Mutations of a helical minibinder against a Bacillus cereus protein

A phenylalanine set among the nonpolar side chains of a target helix marks the site studied here, on the group-specific protein of Bacillus cereus. The target sequence may represent one domain of that protein, and the binder has 65 residues. All structures and mutational effects come from computation, and none has been measured in an experiment.

Target sequence: MNKYIKVAVAYKFKPEGEVYKQAHYREVTPEEHFNTVKIDTFHMFSNLFDKLVYLEGVNVTEVSELEYRGGRAEEEAELRFLQQITLDGCVS

Starting binder: MLPGETEEEQRRREIKFHLLLRMFQILMGKLEYLKRNPSEGSEREMREARRMIERILRKIAELMQ

Here is the predicted structure of the unmutated complex.
């Protein structure tokens, strides 16, 4: 049986600066260990965002299918909004 | 902080990165979902998501100037 998870990241722009947080939802197979998700997240940040942010931590928790579906729906709506304000160059 | 950058300029850059990172993570999750749940149109949606991810990463690289 697949599981549903919430992956929360904490990062900062300066070694002693404010901590910023955000989270997203994923579906994983029973064979996927939560620690692997954490390790993969640290590797991704290091490979893509080195020197821009410092990844403070990754927290992975299991959530219900209902929370997952609601979270994914909210993510889709948010994506449409964010695309307009960041990629289309509109700033109001 | 970039050379010559004011605190306000740095804050705006940090906010932009936060928003771009948010989009990036959402799109990576969408790609994973589409790979796991193939259907009619999934290939097109995956291509569109990958193109958007590429745009986002270019914008992030610009912030790292």
């Amino acid at each position: 049986m697949n599981k549903y998870i919430k992956v929360a990241v904490a990062y900062k722009f300066k070694p002693e600066g404010e901590v910023y947080k955000q989270a997203h939802y994923r579906e994983v197979t029973p064979e996927e260990h939560f620690n692997t998700v954490k390790i993969d997240t640290f590797h991704m940040f290091s490979n893509l965002f080195d020197k821009l942010v410092y990844l403070e931590g990754v927290n992975v928790t299991e959530v219900s299918e209902l929370e997952y579906r609601g979270g994914r729906a909210e993510e889709e709506a948010e994506l449409r909004f964010l695309q307009q304000i960041t990629l289309d160059g509109c700033v109001s | 902080m970039l050379p010559g950058e004011t605190e306000e300029e740095q804050r705006r850059r940090e906010i932009k990165f936060h928003l771009l990172l948010r989009m990036f993570q959402i799109l990576m999750g969408k790609l994973e979902y589409l790979k796991r749940n193939p259907s009619e149109g999934s290939e097109r949606e995956m291509r569109e998501a990958r193109r958007m991810i590429e745009r986002i990463l270019r914008k992030i690289a610009e912030l790292m100037q």

That phenylalanine is target Phe49. In the starting model, the binder's first helix lays Phe17, Leu21 and Phe24 against it, while Met23, Ile26 and Leu27 meet a second nonpolar patch around target Leu79. Polar residues of the same helix reach the target's strand from Gln22 to Glu27. The binder's second helix adds contacts with target Phe49, Leu52, Gln83 and Leu87. Each mutant is built on and compared with the best design so far, called the incumbent, and every mutation is in the binder.

R11K+L21Y leaves predicted affinity about the same. In the first helix, Arg11 only grazes target Glu18 and Tyr20, whereas the lysine forms a salt bridge with the former and a hydrogen bond with the latter. Tyrosine at 21 keeps the leucine's contacts with target Tyr11, Gln22, Phe45 and Phe49 and reaches Met44. The gains may be offset elsewhere, since binder Phe24 leaves target Phe49 and binder Lys30 loses its salt bridge to target Glu76.

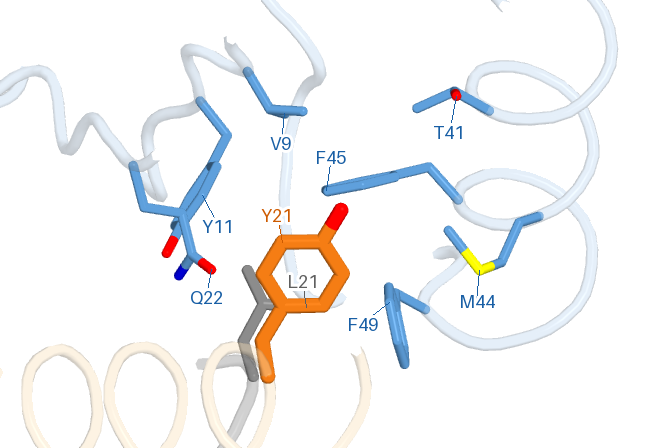
L21Y beside target Tyr11, Gln22, Met44, Phe45 and Phe49, with the old side chain in gray, the new one in orange and target residues in blue. Each close-up shows one of several predicted models, with close polar atoms joined by dashes; the discussion ignores those that don't recur across predictions.

With L21Y+R36F, predicted affinity is again essentially unchanged. The tyrosine touches the same target residues as the leucine, although binder Phe24 loses contact with target Leu48 and Phe49, perhaps crowded by the nearby ring. At the end of the first helix, phenylalanine at 36 still rests on target Glu27 but cannot keep the arginine's salt bridge to target Glu32.

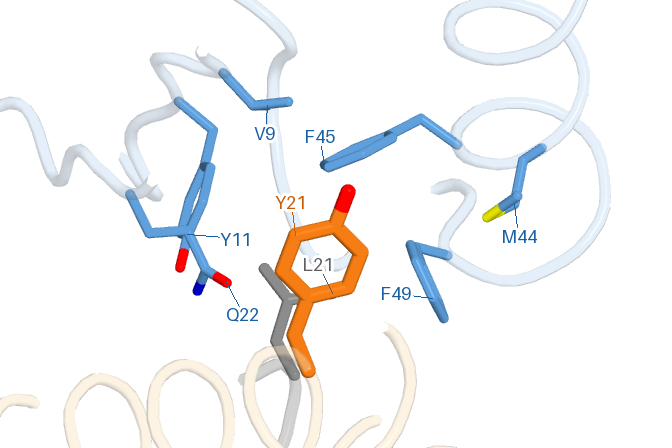
L21Y among target Tyr11, Gln22, Phe45 and Phe49.

M28Q has no appreciable effect on predicted affinity. Neither methionine nor glutamine makes a lasting target contact from this first-helix position, which probably explains why a polar side chain is accepted. Binder Met52 loses its contact with target Leu87 at no evident cost.

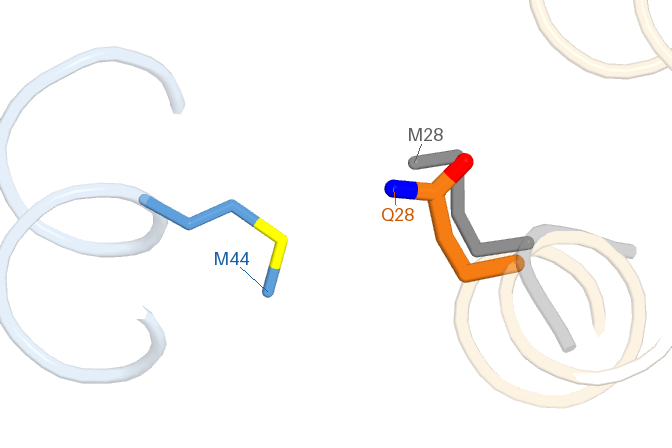
M28Q near target Met44.

Predicted affinity holds steady with L19H. Binder Leu19 lies against target Thr86, and the histidine keeps that contact while extending to Leu82. Binder His18 gains contact with target Tyr20 but loses its backbone hydrogen bond to target Gln22. Position 19 appears peripheral enough to take either a nonpolar chain or a polar ring.

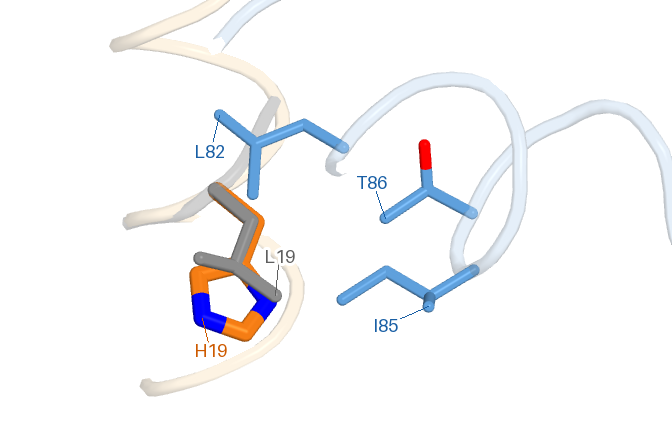
L19H with target Leu82, Ile85 and Thr86.

For E14R+L27K, predicted affinity falls. Arginine at 14 retains the glutamate's contact with target Phe13 but brings a positive charge close to target Lys14. Lysine at 27 still meets target Leu79, placing a charged side chain where a leucine suited the nonpolar surface. The hydrogen bond from binder Gln25 to target His24 and the salt bridge from binder Lys30 to target Glu76 also disappear. Either mutation could plausibly be responsible, and this mutant does not separate them.

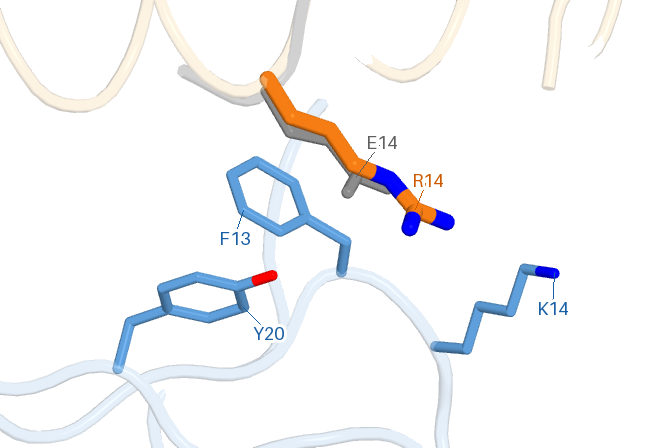
E14R next to target Phe13, Lys14 and Tyr20.

R22Y makes predicted affinity fall, and the binder adopts a different pose. In the middle of the first helix, Arg22 lies along target Gln22, Glu78 and Leu82, forming a hydrogen bond to the backbone of Ala23 and a salt bridge with Glu78. The tyrosine instead bonds to the target backbone from Gln22 to His24 and touches Phe45. A long, positive side chain seems to tie the target's strand and helix together in a way that a neutral ring cannot.

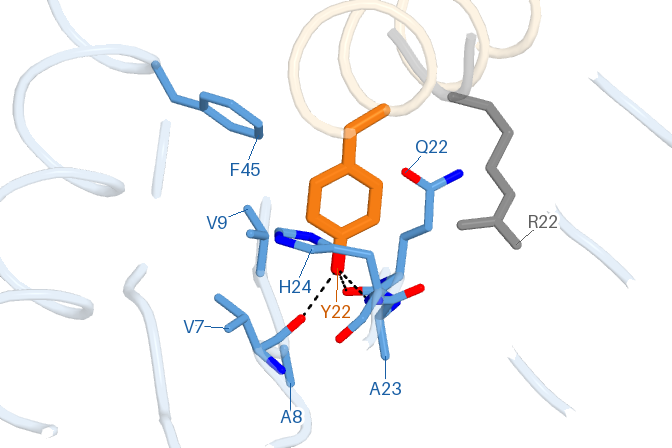
R22Y with target Gln22, Ala23, His24 and Phe45.

L21Q is roughly neutral for predicted affinity. The glutamine stays against target Phe45 and Phe49 and replaces the leucine's packing on Tyr11 and Gln22 with hydrogen bonds to both. This part of the site has an aromatic side and a polar side, so the new bonds may repay the loss of nonpolar surface.

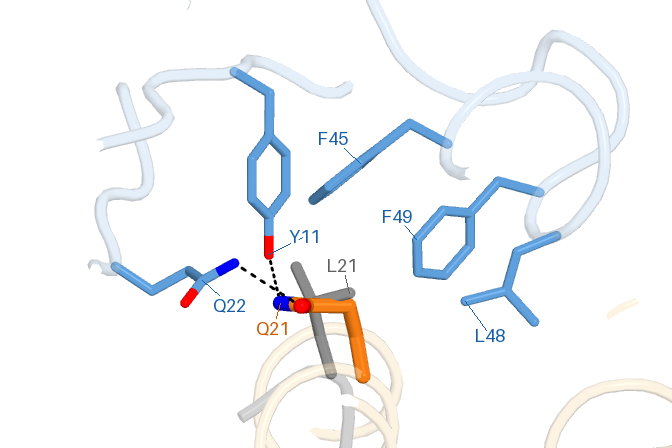
L21Q between target Tyr11, Gln22, Phe45 and Phe49.

E14N+I60L produces no clear shift in predicted affinity. Asparagine at 14 touches target Phe13 as the glutamate does, and leucine at 60, in the second helix, takes over the isoleucine's contact with target Phe49. The result suggests that a negative charge at 14 is not essential and that the branching of residue 60 matters little.

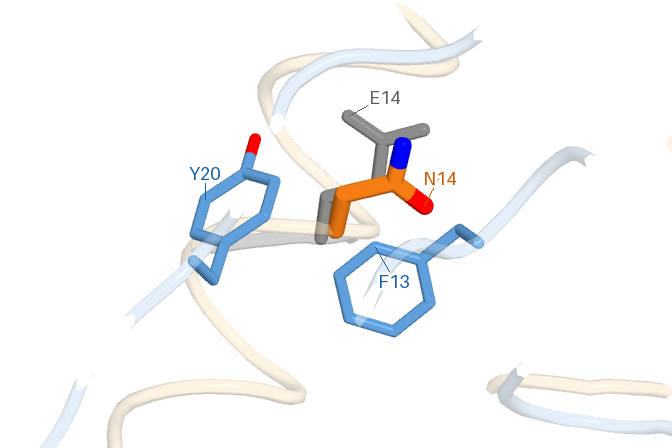
E14N beside target Phe13 and Tyr20.

After F24V, predicted affinity stays about level. Binder Phe24 covers target Met44, Leu48 and Phe49, whereas the short valine makes no persistent target contact. Other binder residues take up part of that surface, with Met28 reaching target Met44 and Leu57 reaching target Leu48. This repacking may explain why removing so large a side chain costs so little.

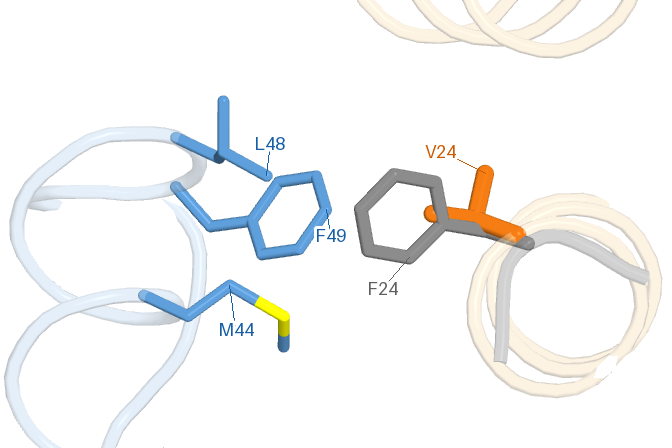
F24V facing target Met44, Leu48 and Phe49.

R11Q makes little difference to predicted affinity. The arginine's slight contact with target Glu18 and Tyr20 disappears, and the glutamine finds no steady partner. Position 11 apparently contributes little in this design.

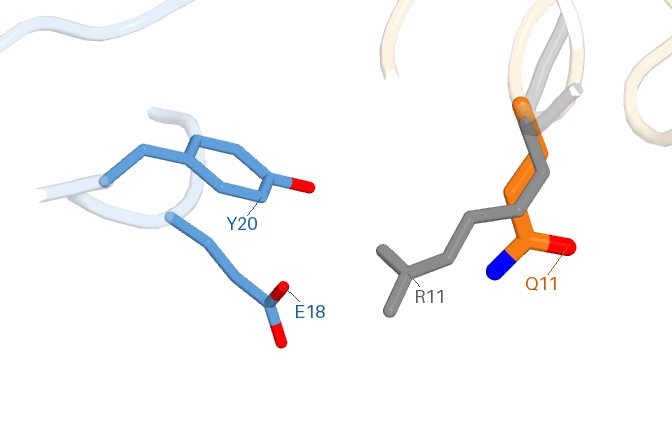
R11Q near target Glu18 and Tyr20.

The second-helix mutant R55L+M64W about matches the incumbent in predicted affinity. Leucine at 55 stays against target Leu87 but lacks the arginine's hydrogen bond to that residue's backbone. Tryptophan at 64 keeps the methionine's contact with target Leu52 and adds Phe13, while binder Phe17 loses contact with Leu52. The gains and losses may simply cancel.

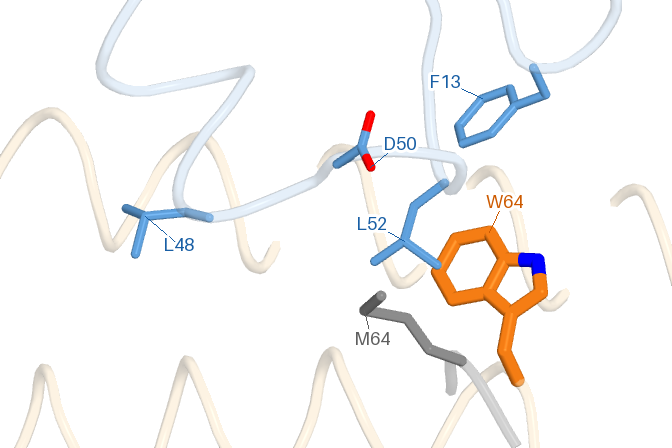
M64W with target Phe13, Leu48, Asp50 and Leu52.

With E32N, predicted affinity rises, and the mutant becomes the incumbent. Late in the first helix, binder Glu32 forms a salt bridge with target Arg26. The asparagine instead lies against Arg26 and makes a hydrogen bond to the backbone of target Glu27. Binder Asn37, in the following loop, also gains a hydrogen bond to Glu27, and binder Lys30 lies closer against target Glu76. A short, neutral amide probably fits this strand better than a carboxylate, since it can donate a hydrogen bond and brings no negative charge near Glu27.

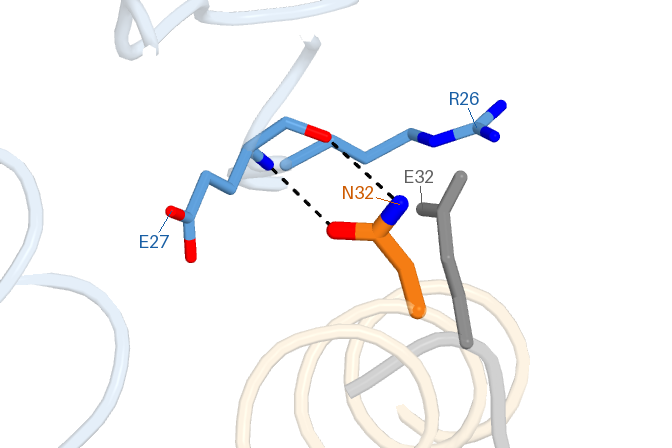
E32N at target Arg26 and Glu27.

N37H, built on the design carrying E32N, leaves predicted affinity much as it is. The histidine preserves the loop asparagine's hydrogen bond to target Glu27. Both side chains can donate such a bond, which likely makes them interchangeable here.

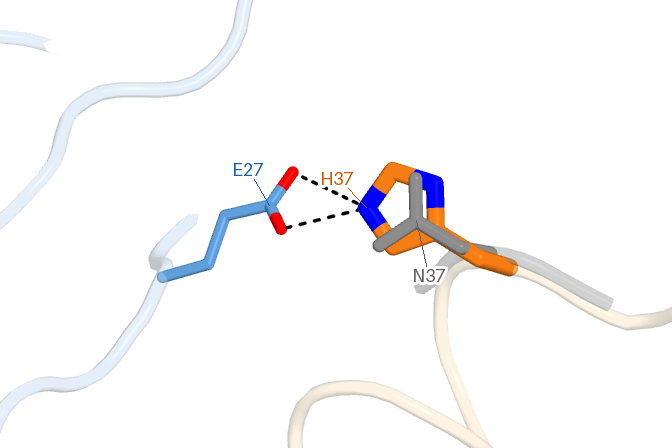
N37H beside target Glu27.

Predicted affinity hardly moves with R36V. The valine remains against target Glu27 but gives up the arginine's salt bridge to target Glu32, and binder Lys30 loses its pairing with target Glu76. Binder Ile56 picks up contact with target Leu87. Together with the earlier phenylalanine at 36, this suggests that the salt bridge from this position adds little, as is common for ion pairs at the edge of an interface.

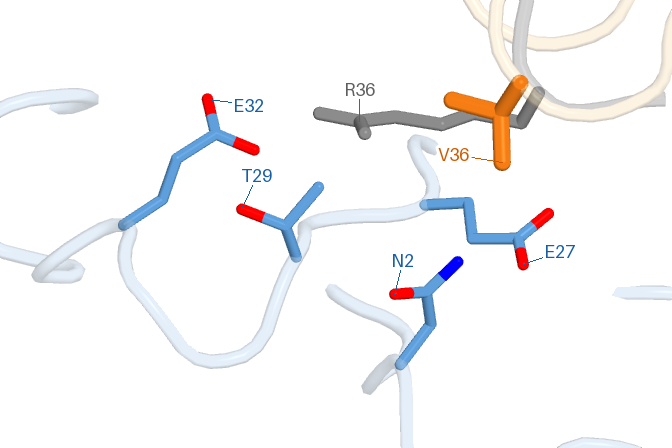
R36V with target Glu27, Thr29 and Glu32.

L21P causes predicted affinity to fall and puts the binder in another pose. Residue 21 leaves target Tyr11, Gln22, Phe45 and Phe49 and ends up against Glu78, Leu79 and Leu82. Proline lacks the backbone amide hydrogen that a helix needs, so it probably distorts the main binding helix. Tyrosine and glutamine, both accepted here, impose no such strain.

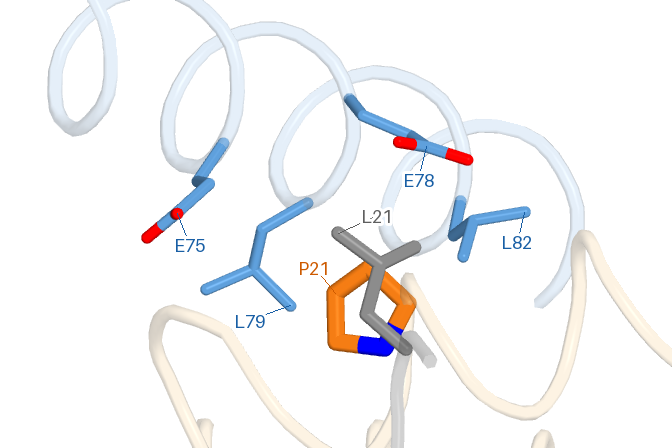
L21P near target Glu75, Glu78, Leu79 and Leu82, with the old binder superimposed on the new pose.

For F24S, predicted affinity falls. Like valine, serine loses the phenylalanine's contacts with target Met44, Leu48 and Phe49, but this time no other binder residue moves in to cover them. A small polar group probably suits this nonpolar patch less well than a small hydrophobic one. The comparison is imperfect, because only the serine mutant also carries E32N.

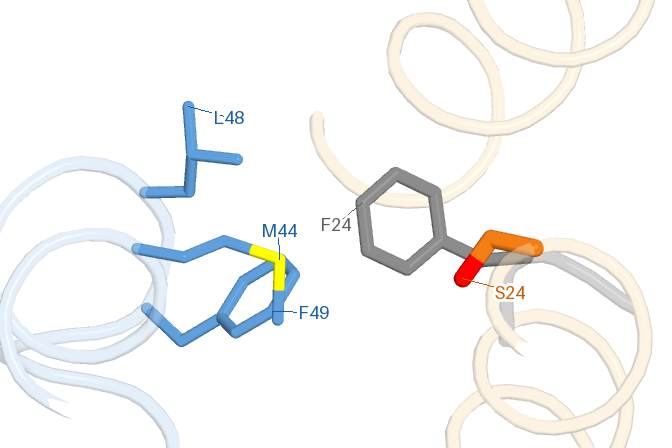
F24S facing target Met44, Leu48 and Phe49.

R12M+K16R leaves predicted affinity effectively unaltered. Both positions lie early in the first helix, and neither holds a stable target contact before or after mutation. The other interface contacts stay the same.

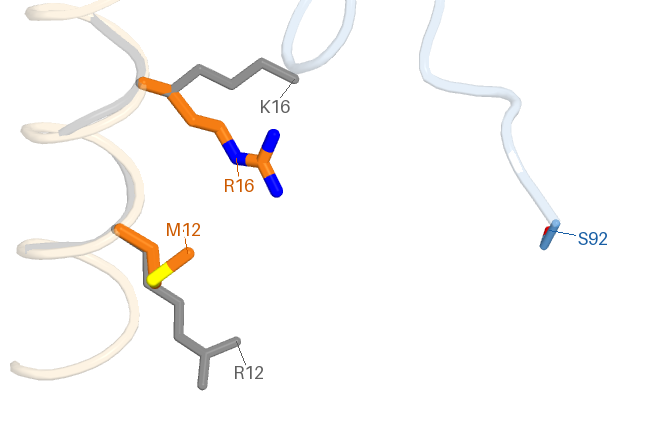
K16R and R12M, with target Ser92.

Predicted affinity rises with E14D+K30R, which becomes the new incumbent. The shorter aspartate keeps contact with target Phe13 and adds Tyr20. Arginine at 30 preserves the lysine's salt bridge with target Glu76, although it approaches the like-charged target Arg72. Binder Arg11 now forms a salt bridge with target Glu18 and binder His18 settles against target Phe13 and Tyr20, while binder Phe17 leaves target Tyr11 and Phe49. The gain may reflect this reseating of the early part of the helix, but it cannot be assigned to either mutation alone.

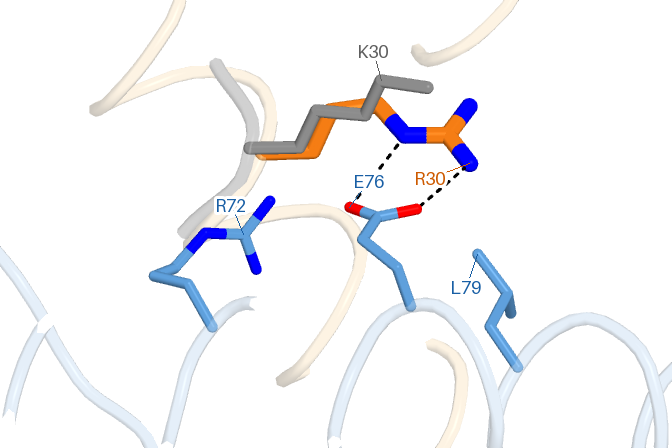
K30R with target Arg72, Glu76 and Leu79.

With L21F+I56L, predicted affinity falls. In the incumbent, Leu21 contacts target Tyr11, Phe13 and Phe49 and makes a backbone hydrogen bond to Gln22. The phenylalanine exchanges Phe13 and that bond for packing on Gln22 and Phe45, while binder Gln25 loses contact with target Phe45 and binder Asn32 with target Arg26. Residue 56, in the second helix, only brushes target Leu87 in either form. Tyrosine is tolerated at 21 in the starting design, so ring size alone is an unlikely cause, and the contacts do not establish which mutation is responsible.

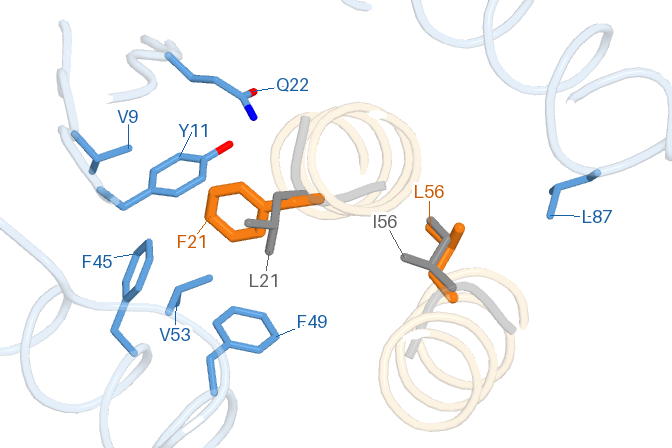
L21F and I56L with target Tyr11, Gln22, Phe45, Phe49 and Leu87.

The best design overall carries E14D+K30R+E32N. Its predicted affinity is far above that of the starting binder, and its interface is modelled with confidence.

Final binder: MLPGETEEEQRRRDIKFHLLLRMFQILMGRLNYLKRNPSEGSEREMREARRMIERILRKIAELMQ

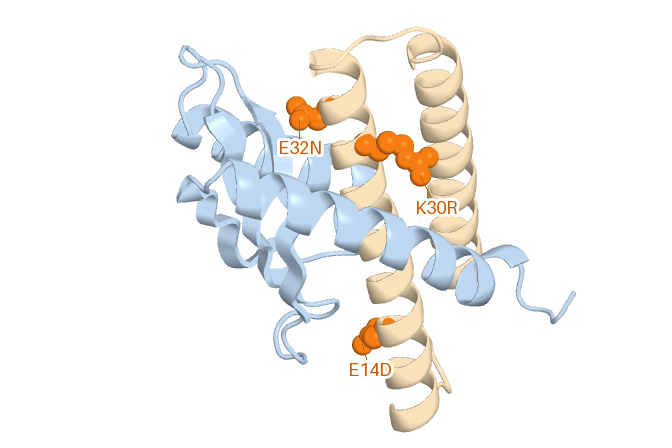
The whole final complex, with the target in pale blue, the binder in pale orange and the side chains that differ from the start as orange spheres.

The predictions favor an unbroken first helix that covers both nonpolar patches of the target. Binder Phe17, Leu21 and Phe24 serve the patch formed by target Phe13, Met44, Leu48, Phe49 and Leu52, backed by Leu57, Ile60 and Met64 from the second helix. Position 24 favors a hydrophobic side chain, though not necessarily a large one, while 21 accepts leucine, tyrosine or glutamine. Binder Met23, Ile26 and Leu27 supply nonpolar cover for the patch around target Leu79, although none is tested alone.

Among polar positions, the models favor arginine at 22 to link target Glu78 with the strand backbone, and a short amide at 32 to bond to the backbone of target Glu27. A hydrogen-bond donor at 37 meets Glu27 as well. Aspartate at 14 and arginine at 30 are favored as a pair, while binder positions 11, 12, 16, 19, 28 and 36 tolerate the substitutions tried. The predictions argue against proline at 21, tyrosine at 22 and serine at 24, and against two combinations: positive charges at both 14 and 27, and phenylalanine at 21 with leucine at 56.